# Designing an antibody Fv against 6-carboxy-5,6,7,8-tetrahydropterin synthase

An arginine, long and positively charged, sits on a strand of 6-carboxy-5,6,7,8-tetrahydropterin synthase from Nitrospinota. Our binding site takes in this arginine, nearby strands and loops, and a stretch of helix.

Target sequence: MYEVYVTTRFSAAHQLRGYDGKYENLHGHNWTASVTVEAKELDEIGVGIDFVELKRMVDDFLSKLDYHNINEVPPFDTQNPSAENIARWLFKQLEAAIDKQHARVKRVEVYETPESGAAYFE

Starting antibody Fv: VH: QVQLVQSGAEVKKPGSSVKVSCKASGYTIGKGDIHWVRQAPGQGLEWMGEIIPKIGYADYNQRFKGRVTITADESTSTAYMELSSLRSEDTAVYYCARMVSLGAFALDIWGQGTLVTVSS VL: DIVMTQTPLSLSVTPGQPASISCRSSQSFGPPIFLPNLHWYLQKPGQSPQLLIYEVSNRASGVPDRFSGSGSGTDFTLKISRVEAEDVGVYYCMQILQEPYTFGQGTKLEIK

Folding the sequences together gives this model.
């Protein structure tokens, strides 16, 4: 069993609604994302998953958030764009896009800062 | 090709303000963060702040908070940096630079720089 | 604020000889996932800074392979295997780990 991961960063602002319905101030981050994929086998050249293609897929999905106010991007126009919800969203997008016969999305980590992040895994 | 072209040199008196422009060509400015960096004569580089032009979100080095305002006009592909309450210590070359998005976050394209001289 | 400390601040090198520039951070970059927040810039005489090395070790487009970068934690190094006359200028490391972003003081490289 092999694990392959890629990391990327994106620049986006977000705003969380509190329990009382008040929004915190809009604030921006340089977000860090890490995506881990599991492969059972290697291909003919000894590669579990193509890093370049995996990173391209991740970057394609994150391009919807990059340079945006995440609160304006579905589903975050109704769901709070917390690190937890962004991680789950990215996981589900990648899960639907990946070739499930050869690989499985294992874990997505999303960090607002080096000290503050969330992960989603199944 | 992608370029950032800045406004020309300025001479200012202490207590006044300066507004430096940074026009993007070869791409739409809303497709990247614009950063401002200054360099006093014979000195190193100092980060002043940034803007996400697409949404107008600016963030500042606290050393300049209250004196610096960074804005952008996506329709003209131009970012601006305004520094108020100028002092002689603000004499510097002011650069704008684009930060590469998605994975790198490096200042890959720099403007030519704008010399601002503050003298009485 | 994260302080980036470069050594040496000035370097005089005979053409064809190696050079090494150190950049030390006042705060650890921590796990490898955050290492890509360290970049190197070169400012040639009379020019704007230009990206040289990004994410610790990747050469920017057009940068010769005699330039290399390495490091982790608090310690980062830029190496030039054989200095040429065109390498003259001031080298800066930059952190984007957290705002405010900061540069090292610069290392001026001159030819003997």
């Amino acid at each position: 069993m092999y694990e392959v991961y890629v990391t990327t960063r994106f620049s986006a602002a977000h705003q969380l609604r509190g329990y009382d319905g008040k929004y915190e101030n809009l604030h921006g981050h340089n977000w860090t994302a890490s995506v881990t994929v599991e492969a059972k086998e290697l291909d003919e050249i000894g590669v579990g998953i193509d890093f370049v293609e995996l990173k391209r897929m991740v970057d394609d999905f994150l391009s919807k958030l990059d340079y945006h106010n995440i609160n304006e991007v579905p589903p975050f126009d109704t769901q709070n764009p917390s690190a937890e919800n962004i991680a789950r969203w990215l996981f589900k997008q990648l899960e639907a896009a990946i070739d499930k016969q050869h690989a499985r999305v294992k874990r997505v980590e999303v960090y607002e800062t080096p000290e503050s992040g969330a992960a989603y895994f199944e | 090709q992608v370029q950032l072209v800045q406004s020309g040199a300025e001479v200012k008196k202490p207590g006044s303000s300066v507004k430096v422009s940074c026009k993007a060509s070869g791409y739409t400015i809303g497709k990247g963060d614009i950063h401002w960096v200054r360099q006093a004569p014979g000195q190193g580089l100092e980060w002043m702040g940034e803007i996400i032009p697409k949404i107008g979100y600016a963030d500042y080095n606290q050393r300049f908070k209250g004196r610096v305002t960074i804005t952008a006009d996506e329709s003209t592909s131009t970012a601006y940096m305004e520094l108020s309450s100028l002092r002689s210590e603000d004499t510097a070359v002011y650069y704008c630079a684009r930060m590469v998005s998605l994975g790198a976050f490096a200042l890959d394209i720099w403007g030519q720089g704008t010399l601002v001289t503050v003298s009485s | 604020d994260i302080v980036m400390t470069q050594t040496p601040l000035s370097l005089s090198v005979t053409p064809g000889q190696p050079a090494s520039i150190s950049c030390r951070s006042s705060q650890s970059f921590g796990p490898p996932i955050f290492l890509p927040n360290l970049h190197w810039y070169l400012q040639k005489p009379g020019q704007s800074p230009q990206l040289l090395i990004y994410e610790v070790s990747n050469r920017a487009s057009g940068v010769p392979d005699r330039f290399s970068g390495s490091g982790s934690g608090t310690d980062f190094t830029l190496k030039i295997s054989r200095v040429e006359a065109e390498d003259v200028g001031v080298y800066y490391c930059m952190q984007i780990l957290q705002e405010p972003y900061t540069f090292g003081q610069g290392t001026k490289l001159e030819i003997k």

Binder residues carry H: for the heavy chain or L: for the light chain, and target residues have no prefix. Numbering runs sequentially along each chain and follows no antibody scheme. Each mutant is made from the best design so far, called the template, and compared with it. All structures and outcomes here come from computation, not experiment.

## 1. H:Leu107 and L:Pro31

Does phenylalanine in place of H:Leu107, with arginine in place of L:Pro31, weaken or strengthen the grip on the target?

Prediction: The pair strengthens it, and both swaps enter the template.

In CDR-L1, the proline has no lasting contact with the target, whereas the arginine forms a salt bridge with Glu109 and a hydrogen bond to Tyr111. Position H:107, in CDR-H3, makes no steady contact with either side chain. The arginine is the likelier source of the gain, but this mutant cannot separate the swaps.

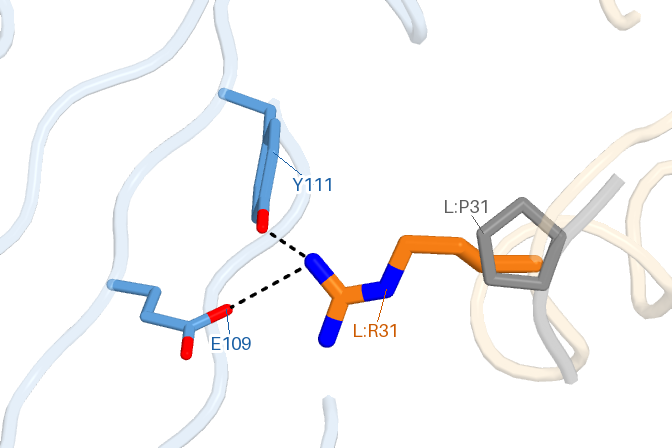
Arginine (orange) in place of L:Pro31 (gray), with target residues Glu109 and Tyr111 in blue. Dashes in these pictures mark polar contacts in a single prediction; the text counts only contacts that most of the models share.

## 2. H:Lys54

How is binding affected by phenylalanine in place of H:Lys54?

Prediction: Negatively, so the template keeps its lysine.

Both side chains rest against His68 from CDR-H2, so the contacts do not explain the loss. A flexible, charged residue may simply suit this spot better than a hydrophobic ring.

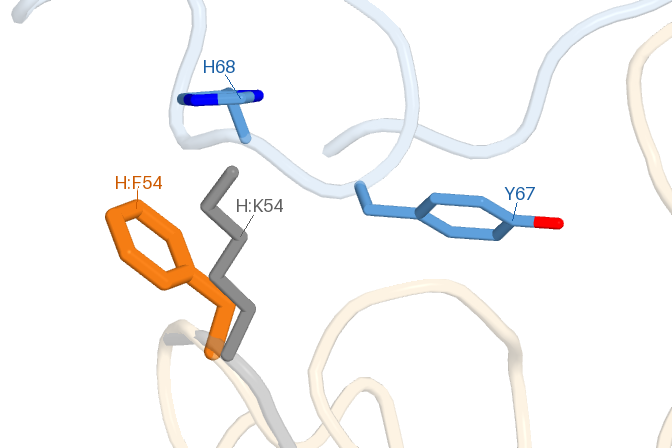
Phenylalanine in place of H:Lys54, beside target Tyr67 and His68.

## 3. H:Tyr57 and L:Pro36

Is the mutant with leucine in place of H:Tyr57 and glutamate in place of L:Pro36 a stronger binder than the template?

Prediction: No, weaker. Neither swap is kept.

The CDR-H2 tyrosine lies across Leu26, His27 and Gly28 and hydrogen-bonds to the Gly28 backbone. Leucine reaches only His27. In CDR-L1, glutamate retains the backbone hydrogen bond to Arg9, leans on that arginine, forms a salt bridge with it and hydrogen-bonds to Thr7. However, L:Glu55 loses its own bridge to Arg9, and H:Ile55 leaves Asn69. The new charge pair may merely replace an old one, though either swap could cause the loss.

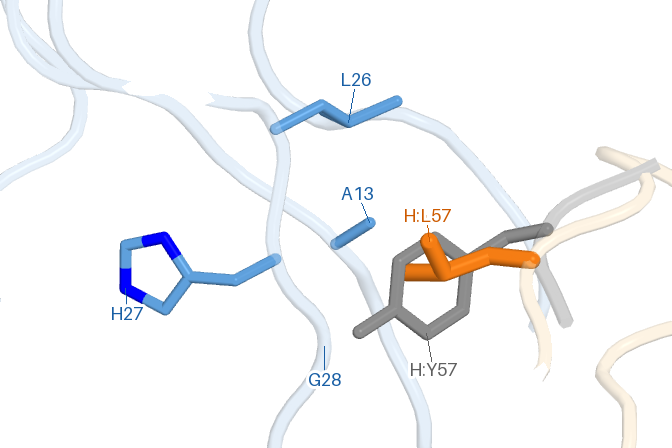
Leucine in place of H:Tyr57, with target Ala13, Leu26, His27 and Gly28.

## 4. H:Ile52 and H:Phe105

Does valine in place of H:Ile52, with leucine in place of H:Phe105, damage binding?

Prediction: It does, and binding suffers greatly. The template stands.

Valine still meets Tyr67 from CDR-H2. In CDR-H3, the phenylalanine spans Arg9, Phe10, Ser11 and Asn30, while leucine holds only Arg9 and Asn30. New contacts from the H:Met99 backbone to Tyr67 and from L:Pro36 to Arg9 do not compensate. A broad ring probably covers these strands better, but both side chains shrink here, so the blame may be shared.

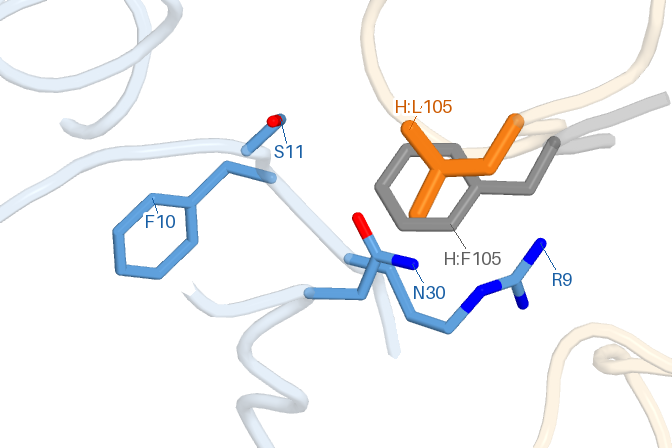
Leucine in place of H:Phe105, with target Arg9, Phe10, Ser11 and Asn30.

## 5. L:Arg31

Does valine in place of L:Arg31 loosen or tighten the binder's hold?

Prediction: It loosens it, and the arginine stays.

Short, uncharged valine loses the salt bridge to Glu109 and the hydrogen bond to Tyr111. This swap isolates the position and supports the idea that arginine's reach and charge help in mutant 1.

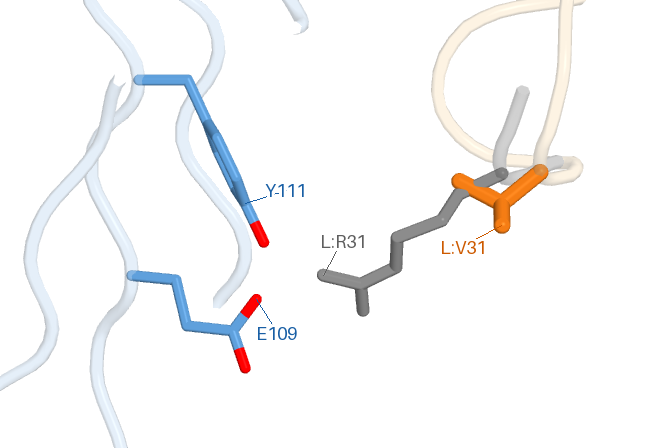
Valine in place of L:Arg31, with target Glu109 and Tyr111.

## 6. H:Tyr57

How does binding respond to aspartate in place of H:Tyr57?

Prediction: Very negatively. The tyrosine remains.

Aspartate keeps the hydrogen bond to the Gly28 backbone and still touches His27, but no longer lies against Leu26 or Gly28. The hydrogen bond alone is apparently not enough. Leucine gives up the same surface in mutant 3, which suggests that the ring's breadth matters.

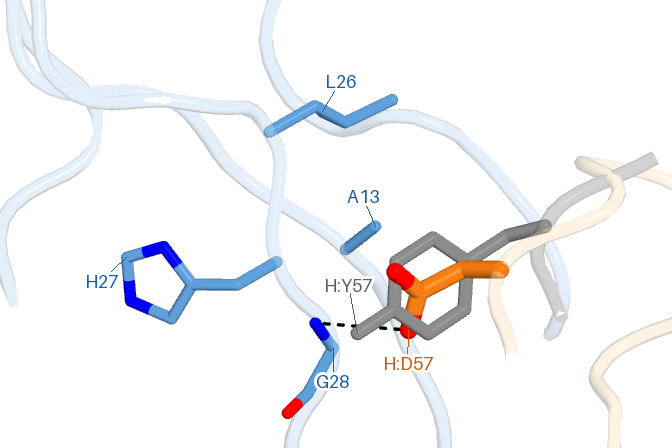
Aspartate in place of H:Tyr57, with target Ala13, Leu26, His27 and Gly28.

## 7. L:Leu35

Does aspartate in place of L:Leu35 make a stronger binder than the template?

Prediction: Yes, stronger. This mutant becomes the template.

Neither residue at this CDR-L1 position touches the target steadily, and elsewhere H:Ser101 stops resting on Tyr67. The contacts leave the gain unexplained, although an effect on the loop's shape is possible.

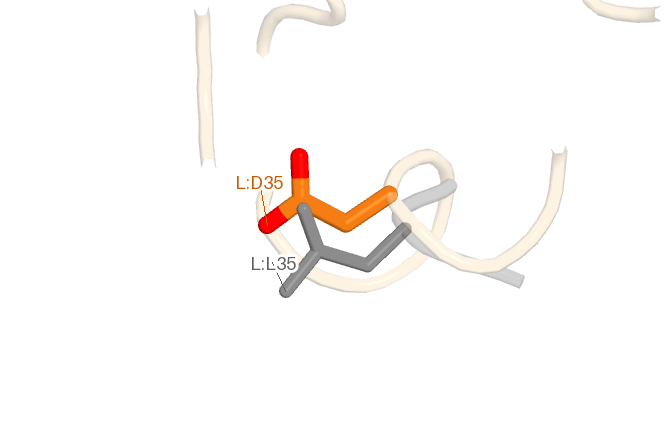
Aspartate in place of L:Leu35, with no target residue near enough to draw.

## 8. H:Ile52

Is binding harmed by valine in place of H:Ile52 on its own?

Prediction: It is, so the isoleucine is retained.

In this template, isoleucine fits against Ala12 and Tyr67, while valine, one carbon smaller, only grazes Tyr67. H:Asp33 also loses its hydrogen bond to Ser11, and H:Tyr57 slips off Leu26. Added contacts from H:Lys54 to His68, and from H:Met99 and H:Ser101 to Tyr67, do not make up for this. Isoleucine's bulk seems to help seat its neighbours, and valine may account for part of the loss in mutant 4.

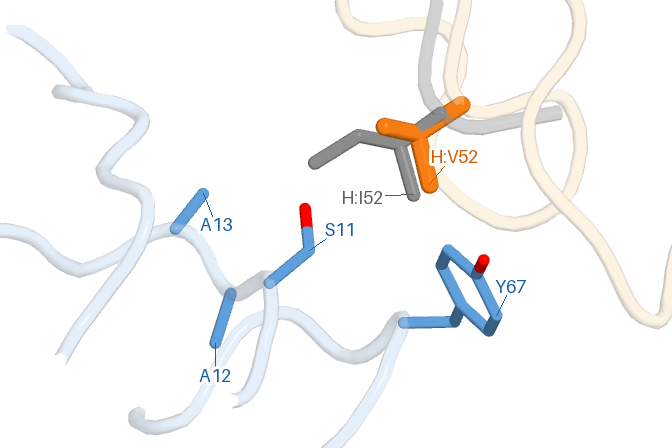
Valine in place of H:Ile52, with target Ser11, Ala12, Ala13 and Tyr67.

## 9. L:Tyr101

Would proline in place of L:Tyr101 weaken or strengthen the grip?

Prediction: It strengthens it, and the proline joins the template.

The CDR-L3 tyrosine's hydrogen bond to Asn30 disappears, and proline makes no stable contact of its own. Elsewhere, though, the H:Gly103 backbone gains a hydrogen bond to Thr8, the L:Ile33 backbone gains one to Arg9, and L:Pro36 settles against Arg9. Removing the bulky ring may let neighbouring loops fit this strand more closely.

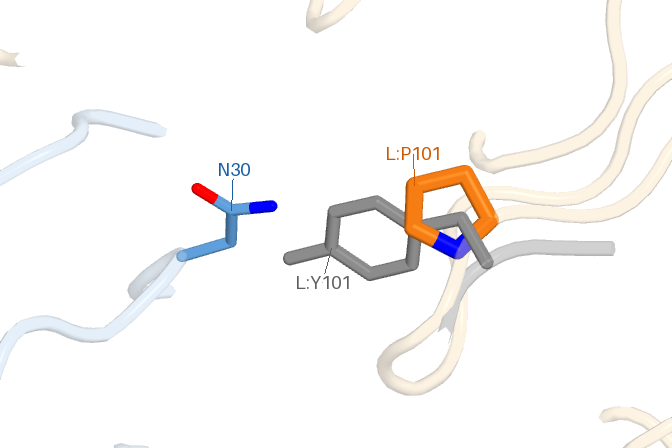
Proline in place of L:Tyr101, with target Asn30.

## 10. L:Glu55

How is binding affected by tryptophan in place of L:Glu55?

Prediction: Negatively, and the glutamate is kept.

Tryptophan can lie against Arg9, but it cannot replace the salt bridge from CDR-L2. H:Gly103 also loses its backbone hydrogen bonds to Thr8 and Arg9, and L:Pro36 parts from Arg9, although H:Asp33 and H:Ser101 gain contacts. The arginine appears to prefer an opposite charge here to a large ring.

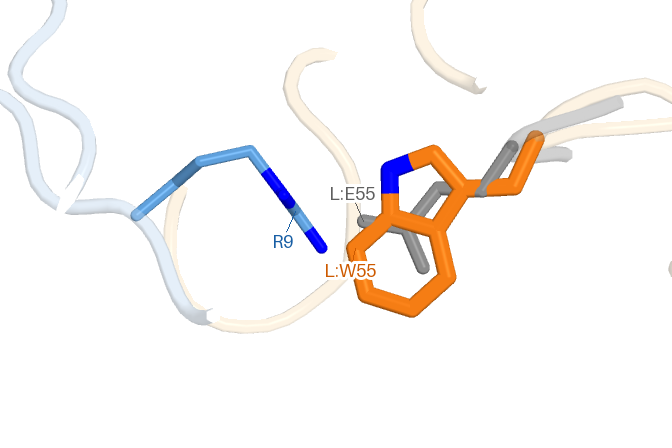
Tryptophan in place of L:Glu55, with target Arg9.

## 11. H:Leu102 and L:Asn37

Does the mutant with glycine in place of H:Leu102 and serine in place of L:Asn37 bind more strongly than the template?

Prediction: No, more weakly. Both swaps are dropped.

The CDR-H3 leucine nestles against Asp59, Leu62 and Ser63 on the helix, and Asp66 just beyond. Glycine loses all of this, and neighbouring H:Gly103 loses its hydrogen bonds to Thr8 and Arg9. In CDR-L1, serine gives up only a glancing touch on Arg9. The missing leucine is the more plausible cause, though it is not isolated.

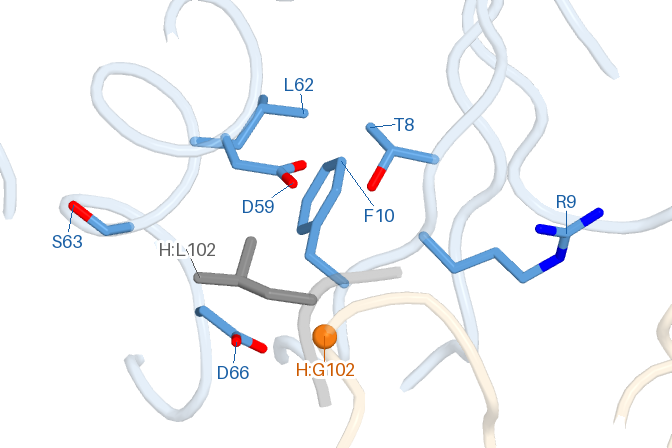
Glycine in place of H:Leu102, with target Thr8, Arg9, Phe10, Asp59, Leu62, Ser63 and Asp66.

## 12. H:Leu102

Does asparagine in place of H:Leu102 damage binding?

Prediction: It does, and the template is unchanged.

Asparagine is close to leucine in size but polar, and it only brushes Lys55 and Asp59. The H:Gly103 hydrogen bonds vanish again, while H:Asp33 and H:Ser101 gain contacts with Tyr67. This lone swap suggests that a hydrophobic side chain against the helix also holds the adjacent backbone on the strand.

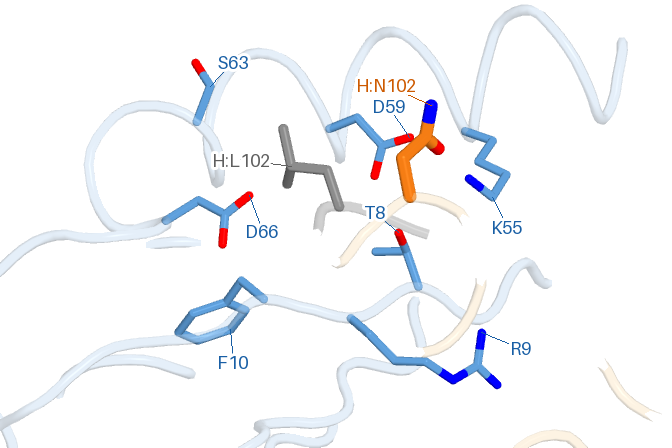
Asparagine in place of H:Leu102, with target residues including Arg9, Lys55, Asp59, Ser63 and Asp66.

## 13. H:Leu102 and L:Ile33

Does glycine in place of H:Leu102, with arginine in place of L:Ile33, weaken or strengthen the hold on the target?

Prediction: The pair weakens it greatly, and neither is carried forward.

Glycine again forfeits the helix contacts, and the H:Gly103 bonds go too. In CDR-L1, isoleucine sits against Thr7 and Tyr111, with its backbone hydrogen-bonded to Arg9. Arginine instead touches Tyr5 and hydrogen-bonds to Thr36, and L:Arg31 loses its salt bridge to Glu109. Disturbing both loops probably explains why the loss exceeds that of mutant 11.

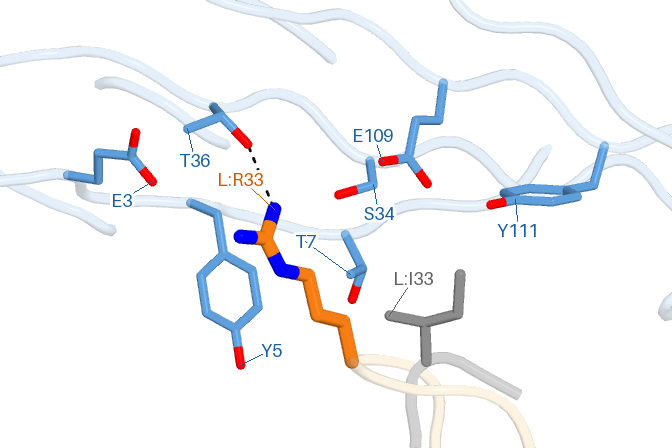
Arginine in place of L:Ile33, with target residues including Tyr5, Thr7, Thr36, Glu109 and Tyr111.

## 14. H:Leu102 and L:Phe34

How does binding fare with glycine in place of H:Leu102 and tryptophan in place of L:Phe34?

Prediction: It declines, so the template stays as it is.

In CDR-L1, tryptophan covers Thr32, Tyr111 and Pro114 just as phenylalanine does. The helix contacts and H:Gly103 bonds are lost once more, pointing to glycine as the likely cause. Tryptophan's own effect remains unknown.

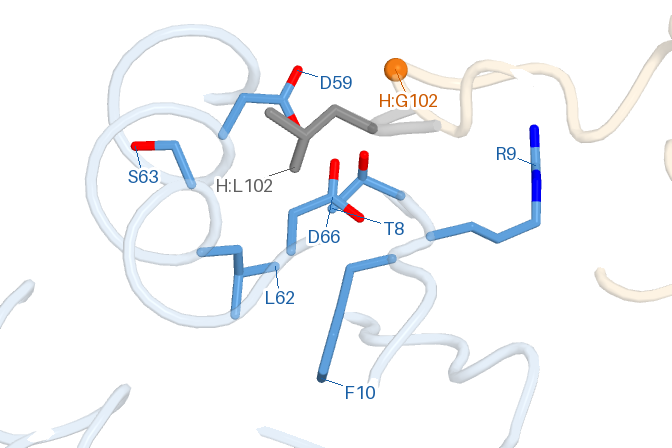
Glycine in place of H:Leu102, shown with target Thr8, Arg9, Phe10, Asp59, Leu62, Ser63 and Asp66.

## The resulting design

The best design has phenylalanine in place of H:Leu107, arginine in place of L:Pro31, aspartate in place of L:Leu35 and proline in place of L:Tyr101. It is predicted to bind far better than the starting Fv, with moderate confidence in the modelled interface.

Final sequence: VH: QVQLVQSGAEVKKPGSSVKVSCKASGYTIGKGDIHWVRQAPGQGLEWMGEIIPKIGYADYNQRFKGRVTITADESTSTAYMELSSLRSEDTAVYYCARMVSLGAFAFDIWGQGTLVTVSS VL: DIVMTQTPLSLSVTPGQPASISCRSSQSFGRPIFDPNLHWYLQKPGQSPQLLIYEVSNRASGVPDRFSGSGSGTDFTLKISRVEAEDVGVYYCMQILQEPPTFGQGTKLEIK

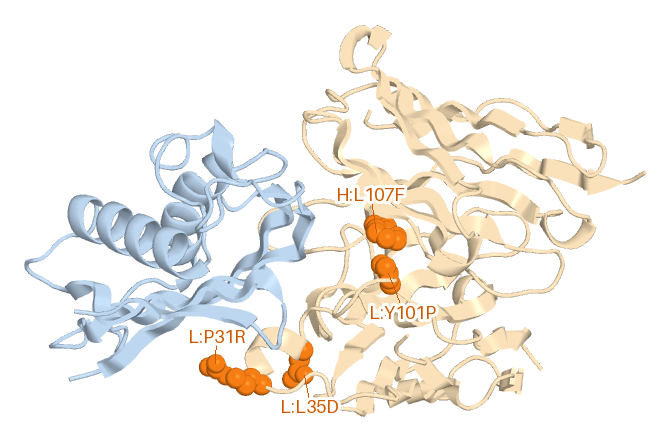
The whole final complex, with the target pale blue, the binder pale orange and the side chains changed from the start as orange spheres.

## What this target wants from a binder

The predictions favor a close fit to the strand carrying Arg9, with backbone hydrogen bonds from H:Gly103 and L:Ile33 and a negative charge at L:55. They also favor a long, positive side chain at L:31 to reach Glu109 and Tyr111.

Around these polar contacts, they favor leucine at H:102 against the helix, isoleucine at H:52 against Tyr67, lysine over phenylalanine at H:54, and tyrosine at H:57 across Leu26 to Gly28. Phenylalanine at H:105 and isoleucine at L:33 also look worth keeping, though that evidence comes from paired swaps. Aspartate at L:35 and proline at L:101 are favored without steady contacts of their own, so they presumably act indirectly.

The predictions disfavor shrinking the side chains that cover the target, replacing them with short polar ones, or trading a salt bridge for a hydrophobic residue.